Engineer: The target is a transcription regulator, possibly just one domain of it, and the binder is a 74-residue minibinder.

Target sequence: MGTSTDDSEASDEFPPEKRLEAPNTRLIKAGIATIPDMETLQECVAYENAHQNRTQILRRLKWKAEELREGEE

Starting binder: SNIDYKKVASNFKRQIIDVEKKIVAAGGKNEEAAAAPPPGEEPEPDPNAMRPLPLREQLRVYRDSYDIAWEEAQ

In silico complex, binder last:
Amino acid sequence: MGTSTDDSEASDEFPPEKRLEAPNTRLIKAGIATIPDMETLQECVAYENAHQNRTQILRRLKWKAEELREGEE
Amino acid sequence: SNIDYKKVASNFKRQIIDVEKKIVAAGGKNEEAAAAPPPGEEPEPDPNAMRPLPLREQLRVYRDSYDIAWEEAQ
């Protein structure tokens, strides 16, 4: 009962923790590139803000946000 | 799973203020170009290294991140 309610459908398999806490920068970049929508991206931004707050990671999240906004036509 | 996007936006706003203060302390160099190696130095090859951004770029990053969090908080 306890942990089953913390599933968000968008990030259940690949939460921000897995995307952003990968063991090297290449894997982190790949995790960001595979973000499927703005909801997932905003969760990653919030996670990074709350944990390491790395400007280079936030910059890549911003670039991905621009890609997602451009592709939402 | 309850993200407080208002708090997230507030944290980014604080970072914006801090970076603006650093720019003023550096003599107002708001348009410093992105750091590049001096001419004649070998390109830095470390693919896992995260290089610090110039202060102007950090400011832009925090402003963009604030906008993302602010839109979710609305």

Where do they meet?

Analyst: On a mostly helical surface, where the target's nonpolar V45, A46 and L58 lie among polar residues such as Q42, N49, R59 and K62. The binder covers it with two helices and its loops. All structures and outcomes here are computed predictions, not measurements.

Engineer: The first candidate is D64A, in the binder's second helix, where the aspartate forms a salt bridge with target K62. What happens?

Analyst: Predicted binding is far stronger, and this becomes the working design. Alanine still rests against target K62, while binder I68 gains contacts with target Q42 and A65. Alanine favors helices and avoids the cost of partly burying a charge, which may outweigh the lost bridge.

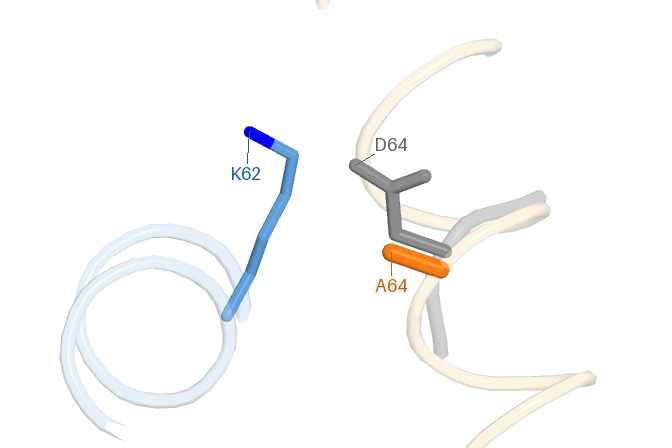
D64A beside target K62, with the old side chain gray, the new one orange and target residues blue. Throughout, dashed lines are the polar contacts of just the one model drawn; some don't hold up in repeat predictions, and the text doesn't count them.

Engineer: What about L53Y? That loop leucine lies against target T55, Q56 and R59.

Analyst: It is expected to reduce affinity. Tyrosine hydrogen-bonds to target R59, but the binder shifts and its R51 loses a backbone hydrogen bond to target Q56. The ring may be too bulky here.

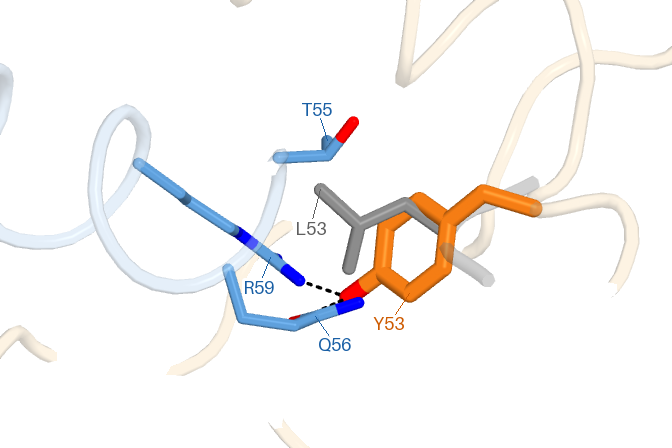
L53Y with target T55, Q56 and R59.

Engineer: In the same loop, M50Q replaces a methionine touching target Q56.

Analyst: Predicted binding is about the same, so methionine stays. Glutamine finds no lasting contact and the binder shifts, suggesting that this packing contributes little.

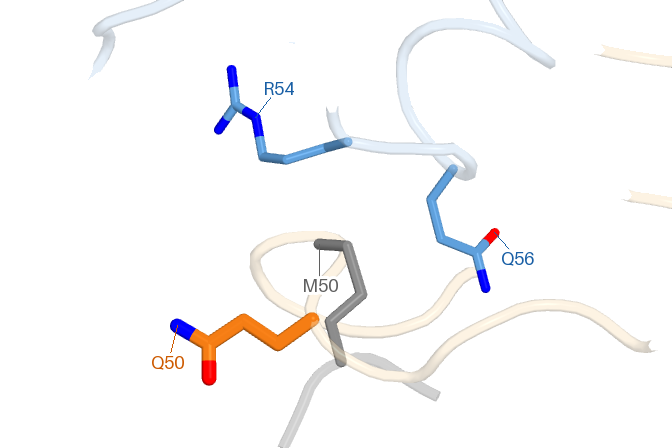
M50Q with target R54 and Q56.

Engineer: Next come Q15L and E72A together. Q15, in the first helix, grazes target N53; E72, in the second, rests on target Q42.

Analyst: The pair is expected to enhance affinity greatly, and both join the working design. L15 only brushes target N49 and N53, and A72 still meets target Q42. The contacts do not explain the gain, and neither change can be credited alone.

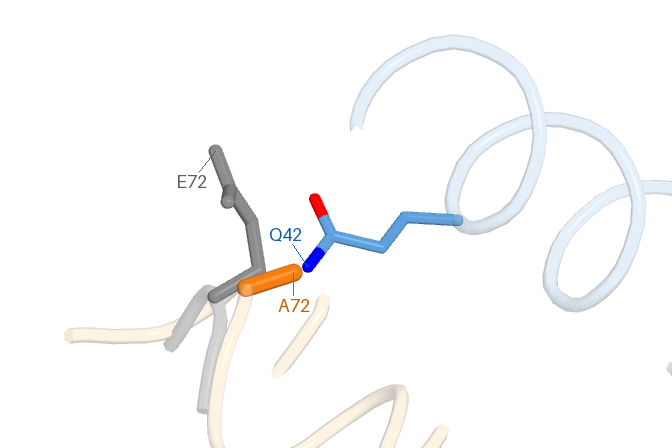
E72A with target Q42.

Engineer: How does Y5K fare? This first-helix tyrosine covers target Q42 and A46 and hydrogen-bonds to the backbone of target E43.

Analyst: Predicted binding is far weaker. Lysine makes no stable contact, and binder I3 also leaves target E43. A flexible, charged chain probably cannot replace the ring's broad surface.

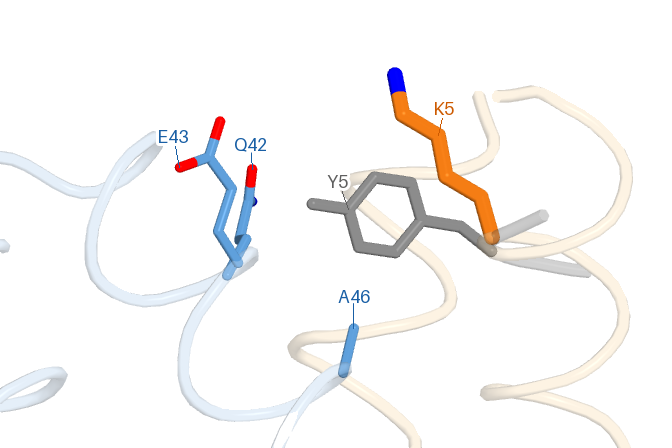
Y5K with target Q42, E43 and A46.

Engineer: And F12W, where the first helix meets target V45, N49 and L58?

Analyst: This is expected to reduce affinity sharply. Tryptophan reaches the same residues, but binder Y5 loses target A46. The larger ring may disturb how the helix sits.

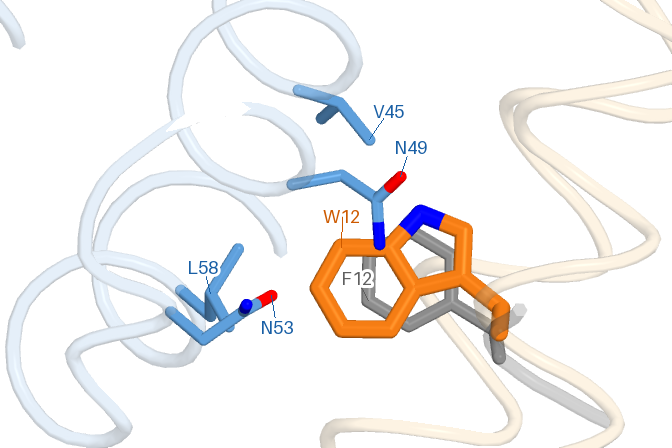
F12W with target V45, N49, N53 and L58.

Engineer: Another candidate combines Y5S, replacing the ring on target Q42 and A46, with R51N, at the loop's backbone hydrogen bond to target Q56.

Analyst: Modelled binding is weaker. Serine has no steady partner, and asparagine only skims target T55 and Q56. Losing the ring is a plausible cause, given Y5K, though the loop change may contribute.

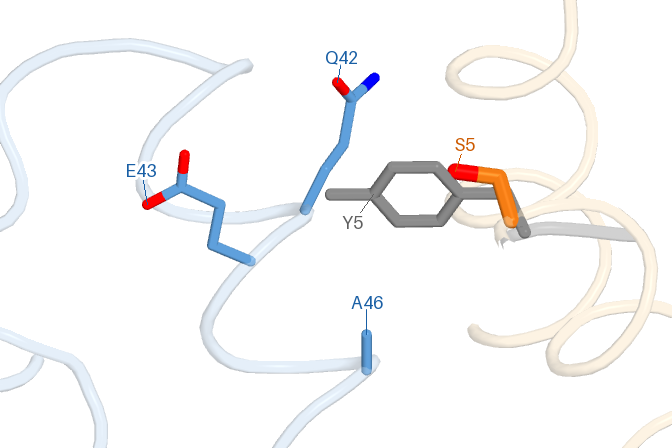
Y5S with target Q42, E43 and A46.

Engineer: What of F12M with A72Y? F12 sits against target V45, N49 and L58, and A72 against target Q42.

Analyst: Together they are expected to reduce affinity greatly. Methionine retains only target N49, tyrosine grazes target Q42 and R69, and the binder shifts. Lost nonpolar packing at position 12 probably matters, but the effects cannot be separated.

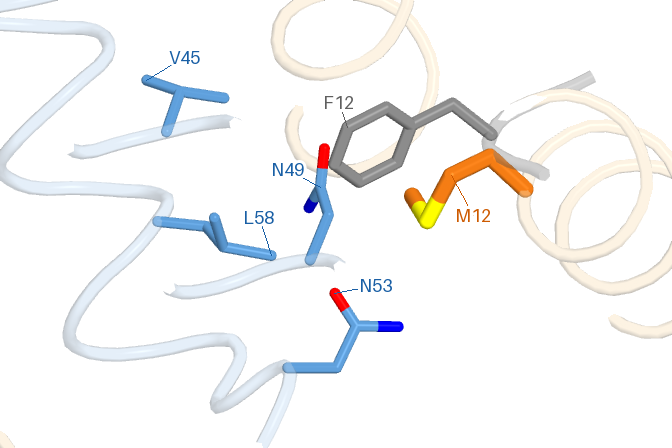
F12M with target V45, N49, N53 and L58.

Engineer: I68V shortens a second-helix residue touching target L41, Q42, V45 and A65.

Analyst: Expected affinity hardly moves, and isoleucine stays. Valine keeps target Q42 and V45, so the longer reach seems dispensable.

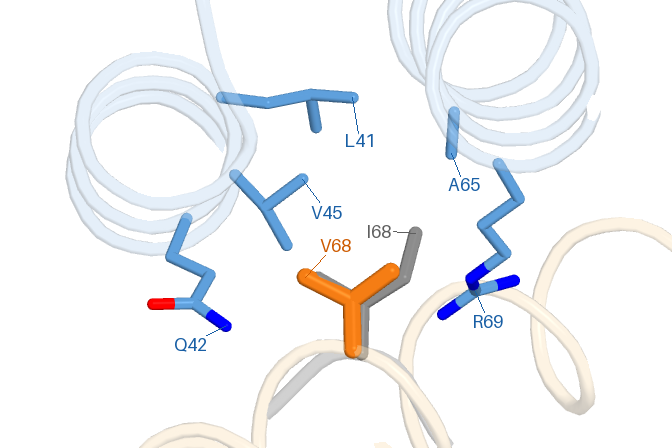
I68V with target L41, Q42, V45, A65 and R69.

Engineer: How about N11D with E57M? N11, in the first helix, hydrogen-bonds to target N49; E57, in the second, leans on target R59.

Analyst: Predicted binding is similar, so neither is kept. Aspartate preserves the hydrogen bond, while methionine scarcely reaches target R59. Both changes may be mild, or they may offset each other.

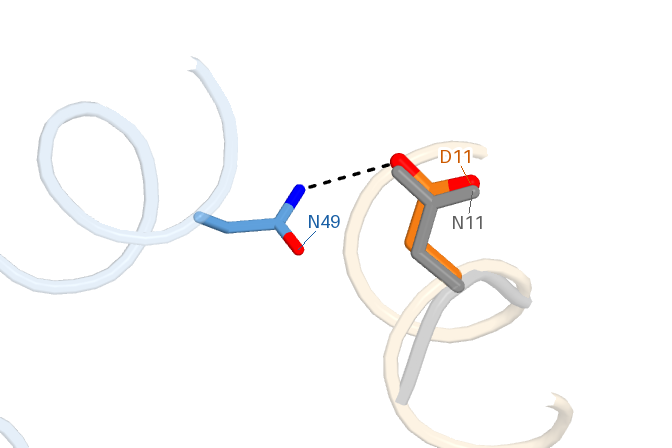
N11D with target N49.

Engineer: Now V61W with A72T, both in the second helix. V61 nestles against target L58 and R59, and A72 meets target Q42.

Analyst: Predicted binding is far weaker. The binder cannot be placed reliably, so its new contacts are unknown. Tryptophan probably overcrowds the valine's space, though threonine, which suits helices poorly, may share the blame.

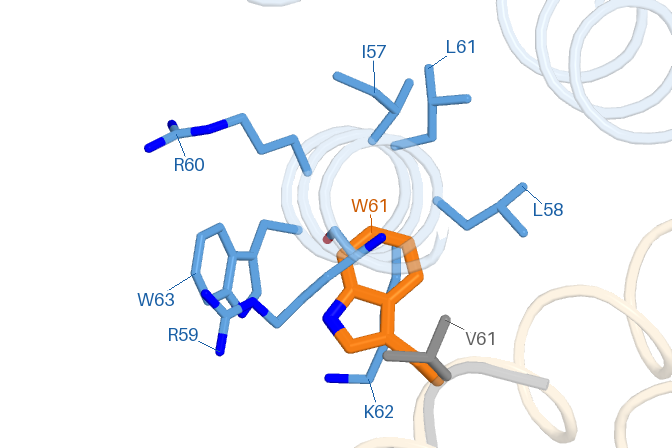
V61W overlaid on the earlier design's pose, with target residues including L58, R59 and K62.

Engineer: E71Q alters the second-helix glutamate that forms a salt bridge with target R69.

Analyst: Affinity is expected to hold about level, and glutamate stays. Glutamine hydrogen-bonds to the same arginine, so a neutral polar partner appears sufficient.

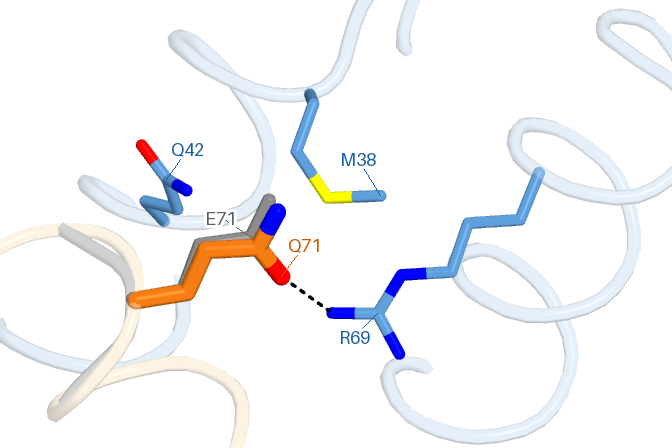
E71Q with target M38, Q42 and R69.

Engineer: And R51H alone, where the loop makes its backbone hydrogen bond to target Q56?

Analyst: Predicted binding is essentially unchanged, and arginine remains. Histidine has no persistent contact, suggesting the bond is optional. That points further toward Y5S as the costly part of the earlier pair.

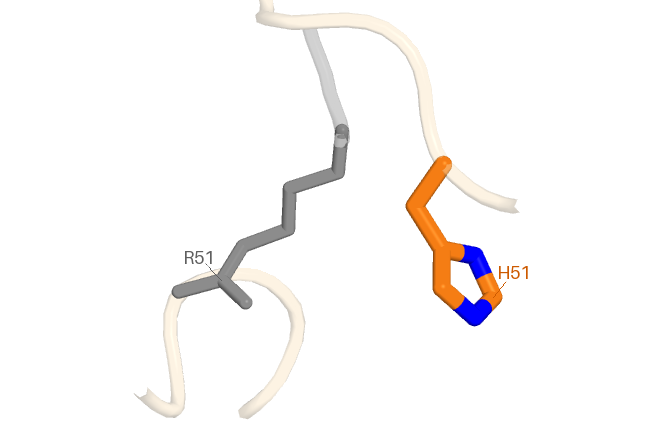
R51H, with the old binder overlaid on the new pose and no target residue close enough to draw.

Engineer: A64L enlarges the alanine resting on target K62. What follows?

Analyst: Weaker predicted binding. Leucine still touches that lysine, so the contacts offer no clear reason. Since alanine outranks both aspartate and leucine, small size may be what counts.

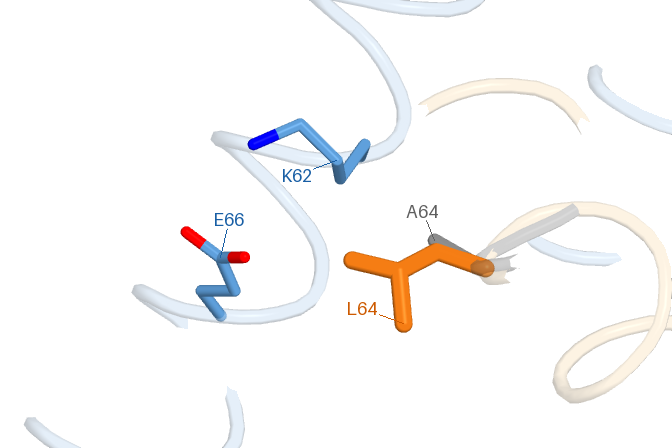
A64L with target K62 and E66.

Engineer: Consider N48D with V61A. The loop asparagine brushes target N24 and T25, and the valine contacts target L58 and R59.

Analyst: The pair leaves expected affinity about where it is and is not adopted. Aspartate makes no steady contact, alanine keeps the valine's partners, and binder L53 gains a backbone hydrogen bond to target T55. A smaller residue at 61 seems tolerable, at least in this pairing.

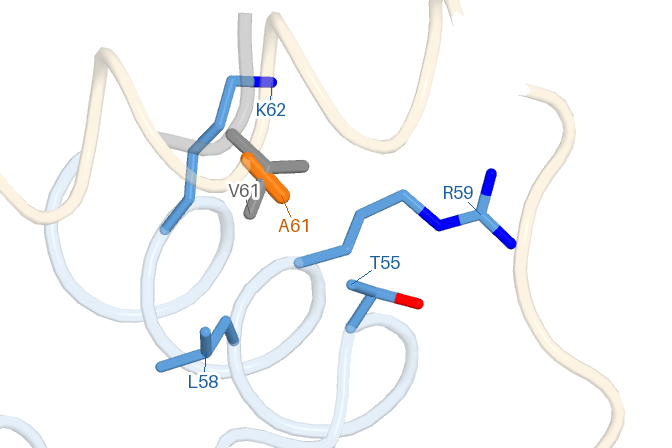
V61A with target T55, L58, R59 and K62.

Engineer: What about R60W with V61Q? R60 grazes target K62, next to the valine on target L58 and R59.

Analyst: This is expected to reduce affinity. Tryptophan also just grazes target K62, while glutamine loses target L58. A longer, polar side chain may suit that leucine poorly, although R60W could contribute.

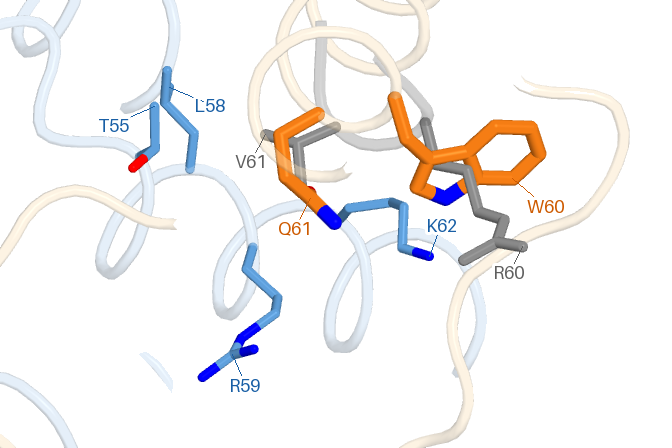
V61Q and R60W with target T55, L58, R59 and K62.

Engineer: D18E lengthens a first-helix residue with no regular target contact.

Analyst: No real difference in affinity is predicted, so aspartate stays. Glutamate keeps the charge and likewise finds no partner, which probably explains it.

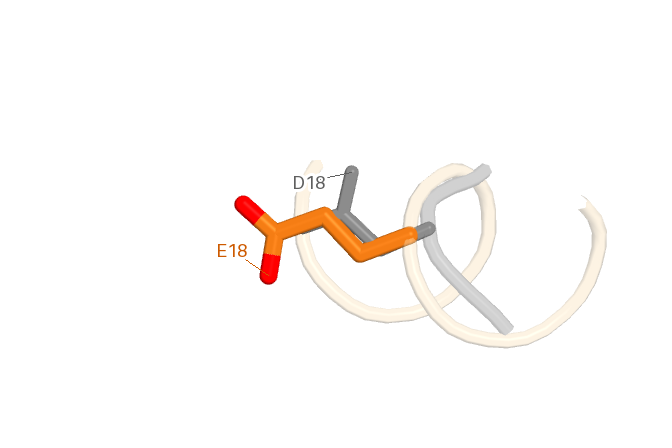
D18E, with no target residue close enough to draw.

Engineer: And V61R by itself, against target L58 and R59?

Analyst: Predicted binding is far weaker, with no dependable bound arrangement. Arginine probably crowds the site and brings positive charge close to target R59 and K62.

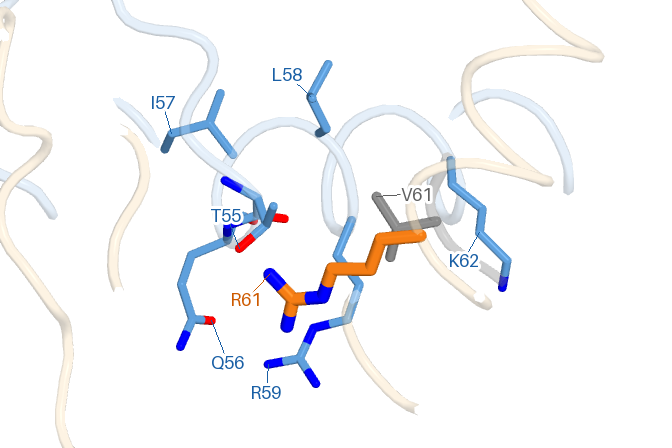
V61R overlaid on the earlier design's pose, with target residues including L58, R59 and K62.

Engineer: Which design ranks best overall?

Analyst: The one carrying D64A, Q15L and E72A. Its predicted binding is far stronger than the starting binder's, and its interface is modelled with confidence.

Final sequence: SNIDYKKVASNFKRLIIDVEKKIVAAGGKNEEAAAAPPPGEEPEPDPNAMRPLPLREQLRVYRASYDIAWEAAQ

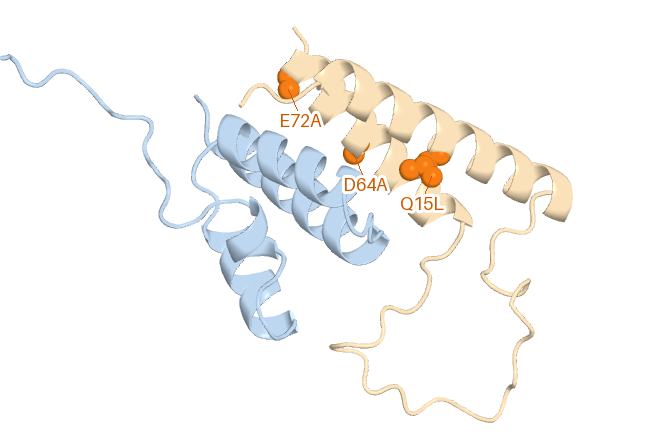
The final complex, with the target pale blue, the binder pale orange and side chains that differ from the start as orange spheres.

Engineer: So what does this target want from a binder?

Analyst: The predictions favor tyrosine at binder position 5, over target Q42 and A46, and phenylalanine at 12, against target V45, N49 and L58. In the second helix they favor compact nonpolar residues: valine or perhaps alanine at 61, and alanine at 64. L15 and A72 are favored as a pair, and leucine is preferred to tyrosine at 53. Positions 18, 50, 51, 68 and 71 appear more forgiving. The predictions argue against removing the ring at 5, enlarging it at 12, placing long or charged side chains at 61, or keeping aspartate at 64 merely for its salt bridge.